Antibody variants against a nucleotidyltransferase domain-containing protein

The antibody Fv covers two helical stretches and neighbouring loop residues on a nucleotidyltransferase domain-containing protein from Gammaproteobacteria. Its light chain (LC) lies across the helices, while its heavy chain (HC) mainly covers the end of the first helix and the loop that follows.

Target sequence: MDTQLQQISQWLATQPDIRLAVGFGSVAEGTAKPDSDIDIAVRAEQPLDAERKMALIEGIASLAGRTVDLVDLARIGEPLRGEVLRGQRLFGSDEDWAEQMLRHIYDNEDFVPYVRRLLAERRERWLR

Starting design: VH: QITLKESGPTLVKPTQTLTLTCTVSGFSVADRWIHWIRQPPGKALEWLGVILTNGDKKYNAAFMSRLTITKDNSKNQVVLTMNNMDPVDTATYYCARTTYTSPALDYWGQGTLVTVSS VL: DIQMTQSPSSLSASVGDRVTITCKASQDIGIFVAWYQQKPGKAPKLLIYDASKRATGVPDRFSGSGYGTDFTFTISSLQPEDIATYFCQQTLQFPFTFGQGTKLEIK

A model of the two together, with the target as the first chain:
Amino acid sequence: MDTQLQQISQWLATQPDIRLAVGFGSVAEGTAKPDSDIDIAVRAEQPLDAERKMALIEGIASLAGRTVDLVDLARIGEPLRGEVLRGQRLFGSDEDWAEQMLRHIYDNEDFVPYVRRLLAERRERWLR
Amino acid sequence: QITLKESGPTLVKPTQTLTLTCTVSGFSVADRWIHWIRQPPGKALEWLGVILTNGDKKYNAAFMSRLTITKDNSKNQVVLTMNNMDPVDTATYYCARTTYTSPALDYWGQGTLVTVSS
Amino acid sequence: DIQMTQSPSSLSASVGDRVTITCKASQDIGIFVAWYQQKPGKAPKLLIYDASKRATGVPDRFSGSGYGTDFTFTISSLQPEDIATYFCQQTLQFPFTFGQGTKLEIK
Repeated sequence: MDTQLQQISQWLATQPDIRLAVGFGSVAEGTAKPDSDIDIAVRAEQPLDAERKMALIEGIASLAGRTVDLVDLARIGEPLRGEVLRGQRLFGSDEDWAEQMLRHIYDNEDFVPYVRRLLAERRERWLR
Repeated sequence: QITLKESGPTLVKPTQTLTLTCTVSGFSVADRWIHWIRQPPGKALEWLGVILTNGDKKYNAAFMSRLTITKDNSKNQVVLTMNNMDPVDTATYYCARTTYTSPALDYWGQGTLVTVSS
Repeated sequence: DIQMTQSPSSLSASVGDRVTITCKASQDIGIFVAWYQQKPGKAPKLLIYDASKRATGVPDRFSGSGYGTDFTFTISSLQPEDIATYFCQQTLQFPFTFGQGTKLEIK
């Protein structure tokens, strides 16, 4: 797959206001059925207004030929942000990706002990 | 008022390097992508490349080996450098910007004719 | 690279005529085509983007349509000032290739 997802990524990368794009959900995981939605999250220079959001949906739909679920990373919270971040970064700087990861961590205090445990386990493997 | 203006030499000898400067007014090169396009006399437009707001560049593969695009945000300028010029490179050279939300080119410079001959 | 093929290469029409120019992409480009007007001795001017959206300040006699590989640009009632060459451009992906142009003359 994802020929459709790759083409959507290439097109979104030509949009001057889009800094980060993420594919998530069943299409990005490779479990999509023919009628599954395409789930895309974006971070633009400014939060998307209704007109810009509609234009992006129209553009993605013209390439994919199926229903589009477009998420504005500037406007969402948890648990949806966590779901998006488990997806595939299509493009975007490490800085923009890190911004979303930090928001996820701060908005979900329950992840801090888990992250510490994962880092400790990786450090112990390294020291072996 | 939004303007773009190309400046540089109008005559270049074969093998020489062309340097063109696009000076913009009414907007910042930090906020918009700037493209270079050329048009040989009587022929179609050829897209050469673009410099993005973050400084990244995309080049047409046909010109990639001899083409460099750079910018200076403080001077509001974008510079095209093309090495090893040949008579087939004779064309009018344009700089242009995108709209804020589309790669379509909403403002163009007046263009500058560059002739490559010995 | 995506090739854009325009037709016709030239045409003549009278003031008040409906004029249609077509552009064919070498692959499916969704709605991602732009149309430009270039008057003699001048730089191109953007008229239409995303197949059908008019750029700011463009008269409503100019319109566009199409999807996939086949795109149409229409002047509903030709005016004397519309003498120009018209170009399509695909805006889906780099490099942003142009059609070869259509010269429009007035009888």

Residues are numbered sequentially along each chain, without an antibody numbering scheme. All structures and binding changes described here are computed predictions, not laboratory measurements.

At the start, HC Trp33, HC Pro103, LC Phe94 and LC Phe96 gather around target Thr14. LC Phe32 and Leu92 cover target Trp11 and Leu63, and HC Tyr100 and Thr101 rest against target Asp17.

Variant 1. LC T91I and F96Y alter CDR-L3, where Thr91 grazes target Trp11 and Thr14, and Phe96 rests on Thr14. Predicted affinity is lower than for the starting design. Both new residues keep these contacts, but HC Trp33 loses target Gln15 and LC Leu92 loses target Gln7. The added bulk may shift neighbouring side chains.

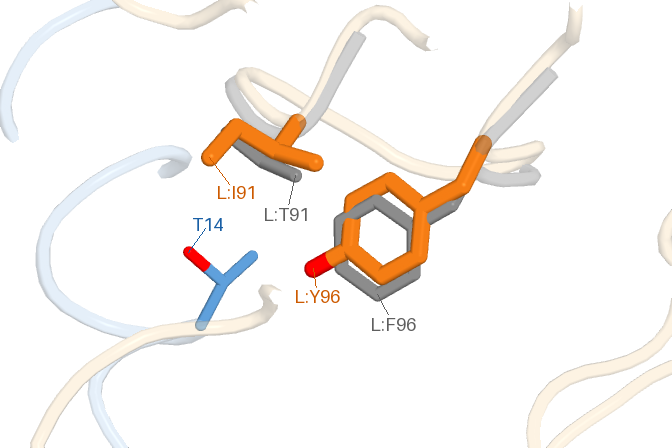
LC T91I and F96Y beside target Thr14, with old side chains in gray, new ones in orange and target residues in blue. Here and below, any dashes link polar atoms that lie close in one sampled model; a bond that most other predictions lack is treated as absent in the text.

Variant 2. LC F32I replaces the CDR-L1 ring lying against target Trp11, Gly59 and Leu63, while LC L92H replaces the CDR-L3 leucine touching target Gln7, Trp11 and Leu63. The modelled interaction gets much weaker, and the antibody can no longer be placed reliably. Shrinking one side chain while making the other polar probably leaves this hydrophobic patch poorly covered.

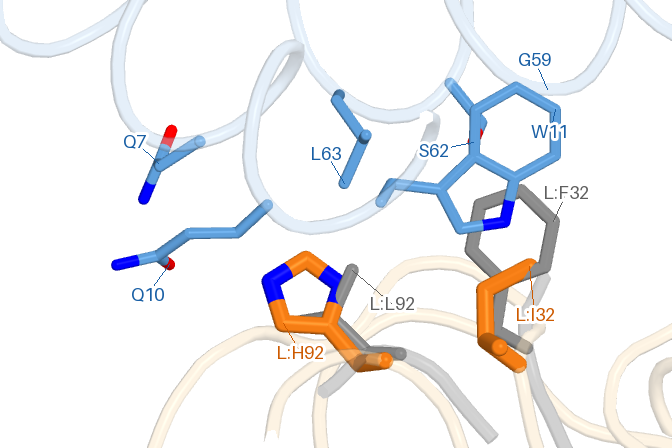
LC F32I and L92H with target Gln7, Trp11, Gly59 and Leu63.

Variant 3. HC W33Y changes the CDR-H1 tryptophan that spans target Thr14, Gln15 and Pro16. This mutation alone is predicted to destabilize the complex severely, leaving no dependable binding geometry. Aromatic character is apparently not enough, and the end of the helix may need the broader indole ring.

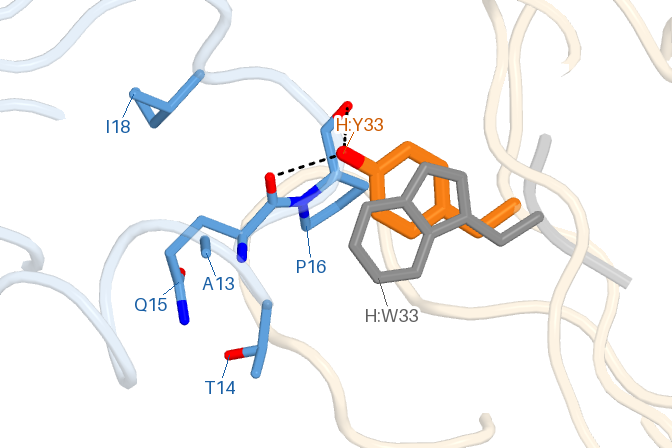
HC W33Y near target Thr14, Gln15 and Pro16.

Variant 4. HC W33M replaces the same tryptophan, and LC I31H changes a CDR-L1 residue lying against target Glu58 and Ser62. The pair greatly underperforms the starting design in silico, and its contacts are too uncertain to read. Flexible methionine may be a poor substitute for a flat ring, though the histidine could also contribute.

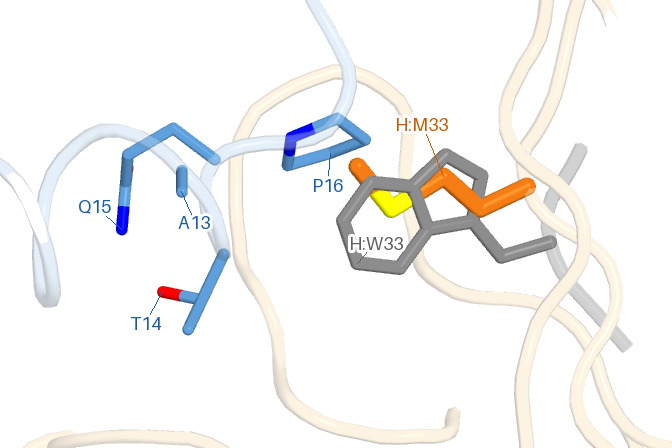
HC W33M beside target Ala13 through Pro16.

Variant 5. HC T98G removes a CDR-H3 side chain that only brushes target Pro16. The modelled interaction gets stronger, making this the best design so far. Gly98 has no persistent target contact and HC Trp33 loses target Gln15, so the contacts do not explain the gain. Glycine may let the loop settle more comfortably.

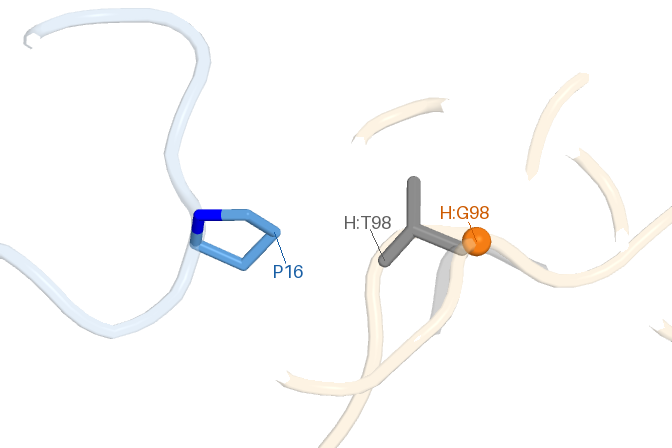
HC T98G near target Pro16.

Variant 6. With Gly98 carried forward, HC W33R replaces the ring on target Thr14 and Pro16, and LC Q27S shortens a CDR-L1 residue that skims target Gln7. Predicted affinity is lower. HC Arg33 still meets Pro16 and hydrogen bonds to the backbone of target Ala13 and Thr14, while LC Ser27 makes no lasting contact. HC Tyr100 picks up target Glu45 and LC Gln93 reaches target Gln10, but HC Pro103 loses Thr14. The new contacts seem not to repay the lost packing.

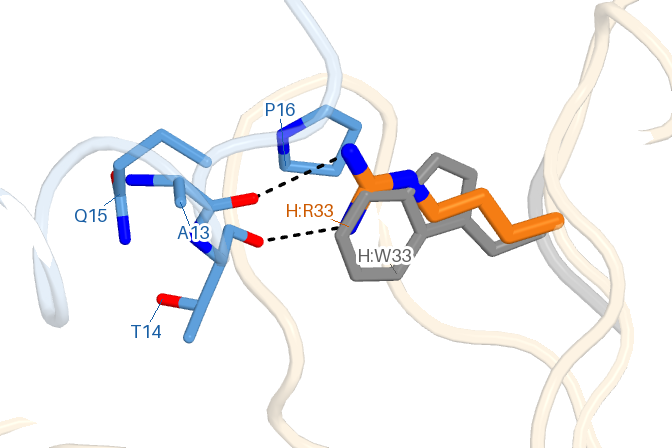
HC W33R with target Ala13, Thr14 and Pro16.

Variant 7. HC S102I enlarges a CDR-H3 residue lightly touching target Pro16, and LC F94W enlarges a CDR-L3 ring resting on target Thr14. Together they are predicted to destabilize the complex greatly, and no reliable arrangement emerges. Crowding at either position is a plausible cause.

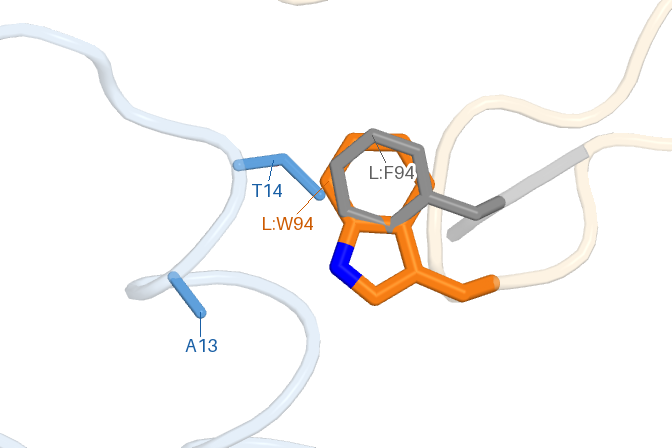
LC F94W beside target Ala13 and Thr14.

Variant 8. LC K53Y replaces the CDR-L2 lysine that forms a salt bridge with target Glu58. Predicted affinity is essentially unchanged, and the lysine stays. Tyr53 lies against Glu58 and hydrogen bonds to it, which appears to compensate for the lost charge pair.

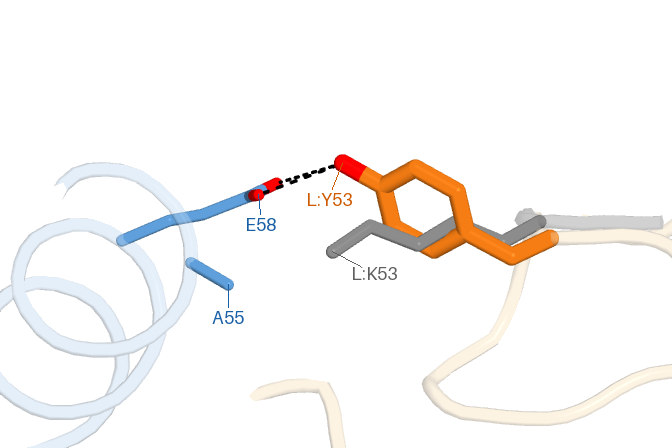
LC K53Y with target Ala55 and Glu58.

Variant 9. HC T99S trims a CDR-H3 residue grazing target Pro16, while LC I31K puts a charge where isoleucine meets target Glu58 and Ser62. In silico, this underperforms the best design so far. HC Ser99 still grazes Pro16, but LC Lys31 hardly reaches Glu58, and LC Lys53 loses its salt bridge. Lost packing and repulsion between the lysines may both matter.

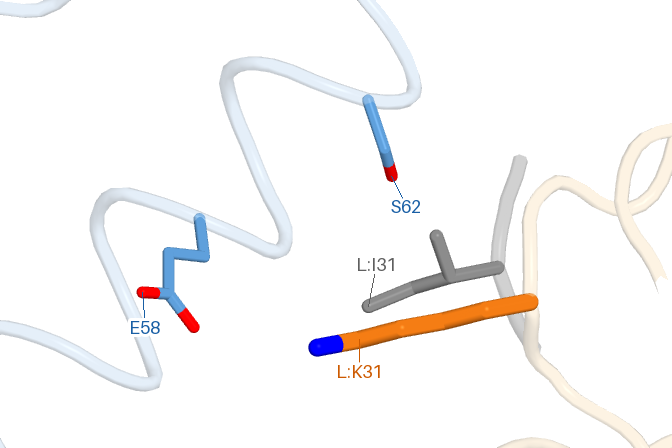
LC I31K near target Glu58 and Ser62.

Variant 10. HC P103L changes the CDR-H3 proline that sits against target Thr14. Predicted affinity is far lower, with no trustworthy placement of the antibody. Leucine is probably too large for the space beside the helix end.

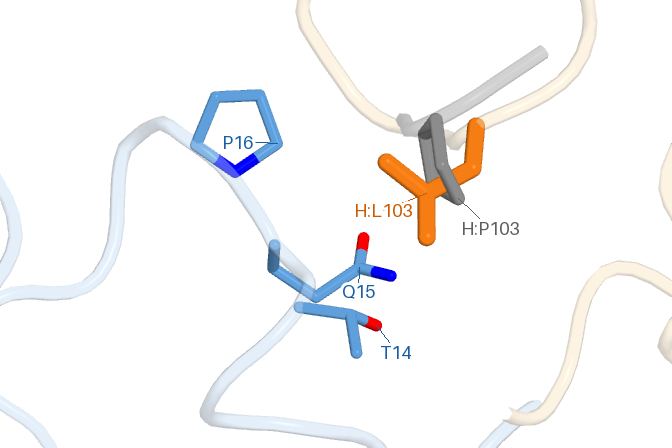
HC P103L beside target Thr14, Gln15 and Pro16.

Variant 11. HC P103S changes that same proline, alongside HC L52R at a CDR-H2 position with no regular target contact. The pair is predicted to stabilize the complex, and both mutations are carried forward. HC Ser103 hydrogen bonds to the backbone of target Thr14, while HC Arg52 just brushes target Ala13. HC Trp33 regains target Gln15, and LC Gln93 meets target Gln10. A small hydrogen bond donor plausibly suits a helix end, where backbone carbonyls are often exposed, but neither mutation is tested alone.

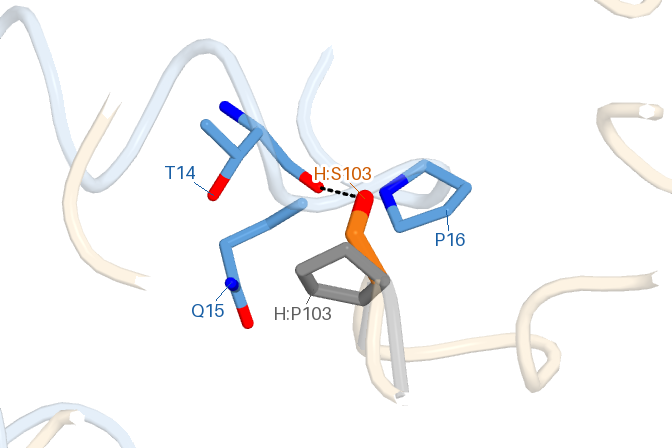
HC P103S beside target Thr14, Gln15 and Pro16.

Variant 12. HC A104V and D106H alter CDR-H3 residues that make no consistent contact with the target. The modelled interaction gets stronger, and both join the best design so far. Neither new residue engages the target, but HC Ser103 now also presses against target Thr14, while LC Phe96 loses that contact. The effect is probably indirect, perhaps through loop shape.

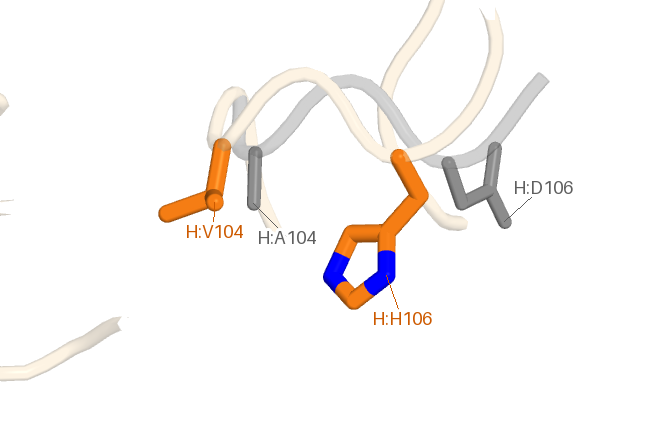
HC A104V and D106H, with no target residue close enough to show.

Variant 13. HC H106F replaces the new histidine, which has no stable partner on the target. The variant performs about equally in silico, so His106 stays. Phe106 also makes no lasting contact, suggesting that either ring is tolerated here.

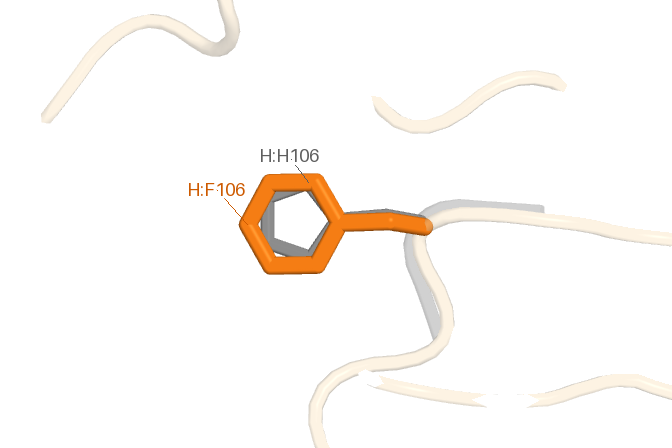
HC H106F, with no target residue close enough to show.

Variant 14. HC W33V shrinks the side chain covering target Thr14, Gln15 and Pro16, and HC S102L enlarges one that skims the same residues. The modelled interaction gets weaker. Val33 retains only Pro16, which Leu102 lightly touches. HC Arg52 gains hydrogen bonds to the backbone of target Ala13, Gln15 and Ile18, but those from HC Ser103 to target Thr14 and from the LC Ile31 backbone to target Ser62 disappear. The arginine may partly make up for the missing indole.

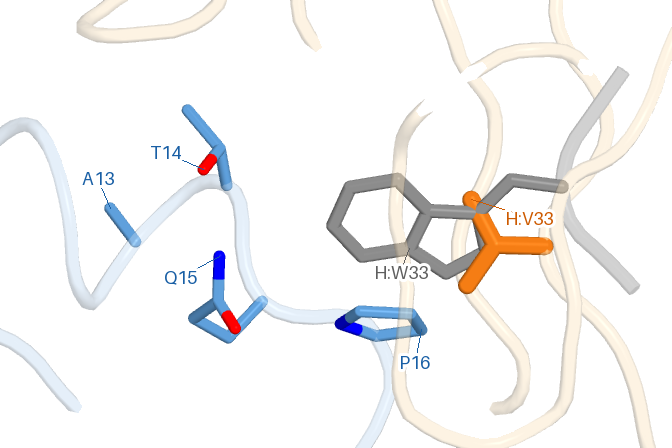
HC W33V with target Ala13 through Pro16.

Variant 15. HC S102A removes the hydroxyl from the serine skimming target Thr14 through Pro16, and LC I31R replaces the isoleucine on target Glu58 and Ser62. Predicted affinity is much lower. HC Ala102 brushes only Pro16. LC Arg31 lies against Glu58 and forms a salt bridge with it, but loses Ser62, and LC Lys53 loses its own bridge. LC Leu92 and Phe96 regain target Gln7 and Thr14, respectively. As with lysine, a positive charge at LC position 31 seems to disrupt the existing pairing, although the alanine's share is unknown.

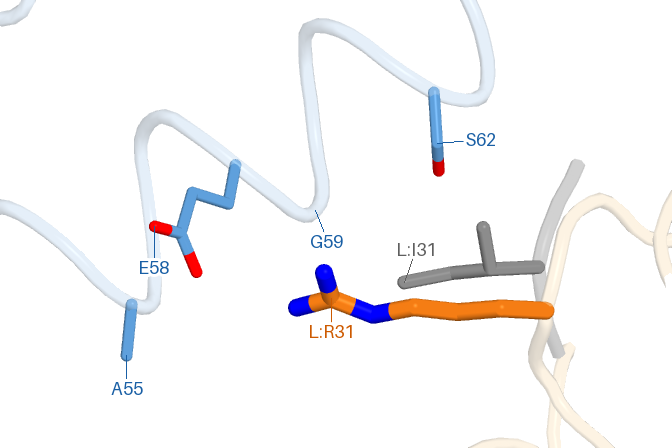
LC I31R near target Ala55, Glu58, Gly59 and Ser62.

Variant 16. HC R52N replaces the arginine grazing target Ala13. HC T101N changes a CDR-H3 residue that touches target Asp17 and Arg52 and hydrogen bonds to the latter through its backbone. The modelled interaction holds about level, and neither mutation is kept. HC Asn101 preserves those contacts, HC Asn52 has no firm contact, and HC Tyr100 loses Asp17. A bond made by the backbone is probably tolerant of a similarly sized side chain.

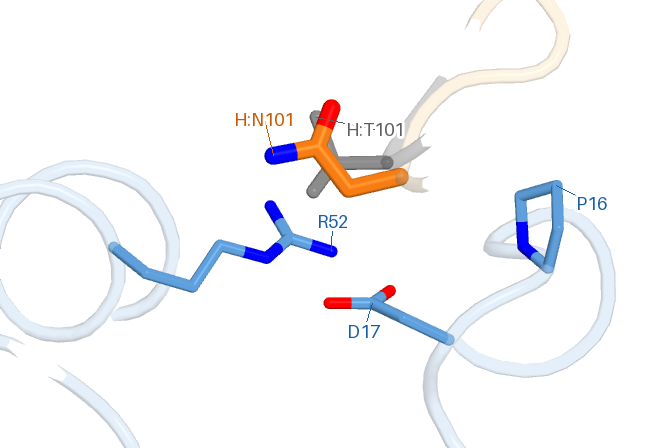
HC T101N with target Pro16, Asp17 and Arg52.

Variant 17. HC S102N changes the serine bordering target Thr14 through Pro16, and LC F32H changes the ring on target Trp11, Gly59 and Leu63. Predicted affinity is about the same, so the best design so far stands. Both new residues keep these contacts, and LC Phe96 regains Thr14. LC His32 adds hydrogen bonds to target Trp11, Ser62 and the Gly59 backbone, which may offset the cost of burying a more polar ring.

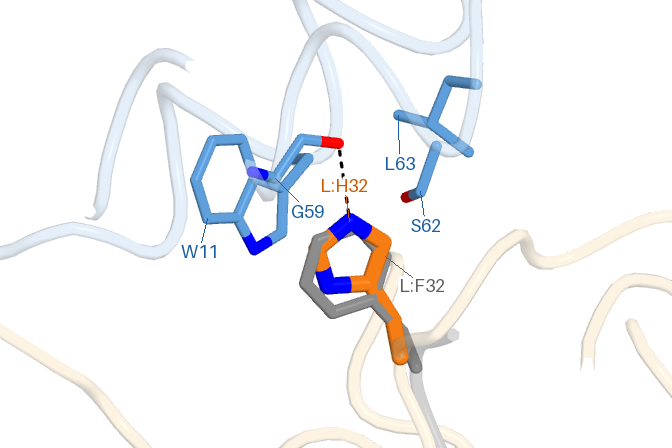
LC F32H with target Trp11, Gly59, Ser62 and Leu63.

The best design overall is variant 12, carrying HC L52R, T98G, P103S, A104V and D106H with an unchanged LC. It far outperforms the starting design in silico, and its interface is predicted with confidence.

Final design: VH: QITLKESGPTLVKPTQTLTLTCTVSGFSVADRWIHWIRQPPGKALEWLGVIRTNGDKKYNAAFMSRLTITKDNSKNQVVLTMNNMDPVDTATYYCARGTYTSSVLHYWGQGTLVTVSS VL: DIQMTQSPSSLSASVGDRVTITCKASQDIGIFVAWYQQKPGKAPKLLIYDASKRATGVPDRFSGSGYGTDFTFTISSLQPEDIATYFCQQTLQFPFTFGQGTKLEIK

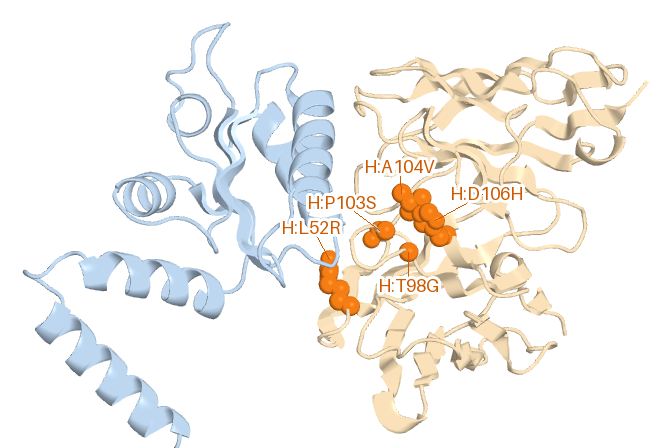
The final complex, with the target in pale blue, the antibody in pale orange and side chains that differ from the start as orange spheres.

Around target Thr14 through Pro16, the predictions favor a close fit: tryptophan at HC 33, phenylalanine at LC 94, and a small residue at HC 103, where serine can bond to the target backbone. They also favor glycine at HC 98 and the pairing of HC Val104 with His106, which appear to act indirectly. At target Asp17 and Arg52, either threonine or asparagine at HC 101 maintains the contacts.

Across the helices, they favor a flat ring at LC 32, phenylalanine or histidine, together with LC Leu92 over target Trp11 and Leu63. Target Glu58 and Ser62 suit the nonpolar LC Ile31, with lysine or tyrosine at LC 53 partnering Glu58. LC Asp28 and Tyr67 add hydrogen bonds to target Gln7 and Ser62, respectively, but alternatives there are untested.

The predictions argue most directly against replacing HC Trp33 or placing leucine at HC 103. Positive charge at LC 31, bulky hydrophobic residues at HC 102 and larger CDR-L3 side chains around target Thr14 also look unfavorable, though that evidence comes only from paired mutations.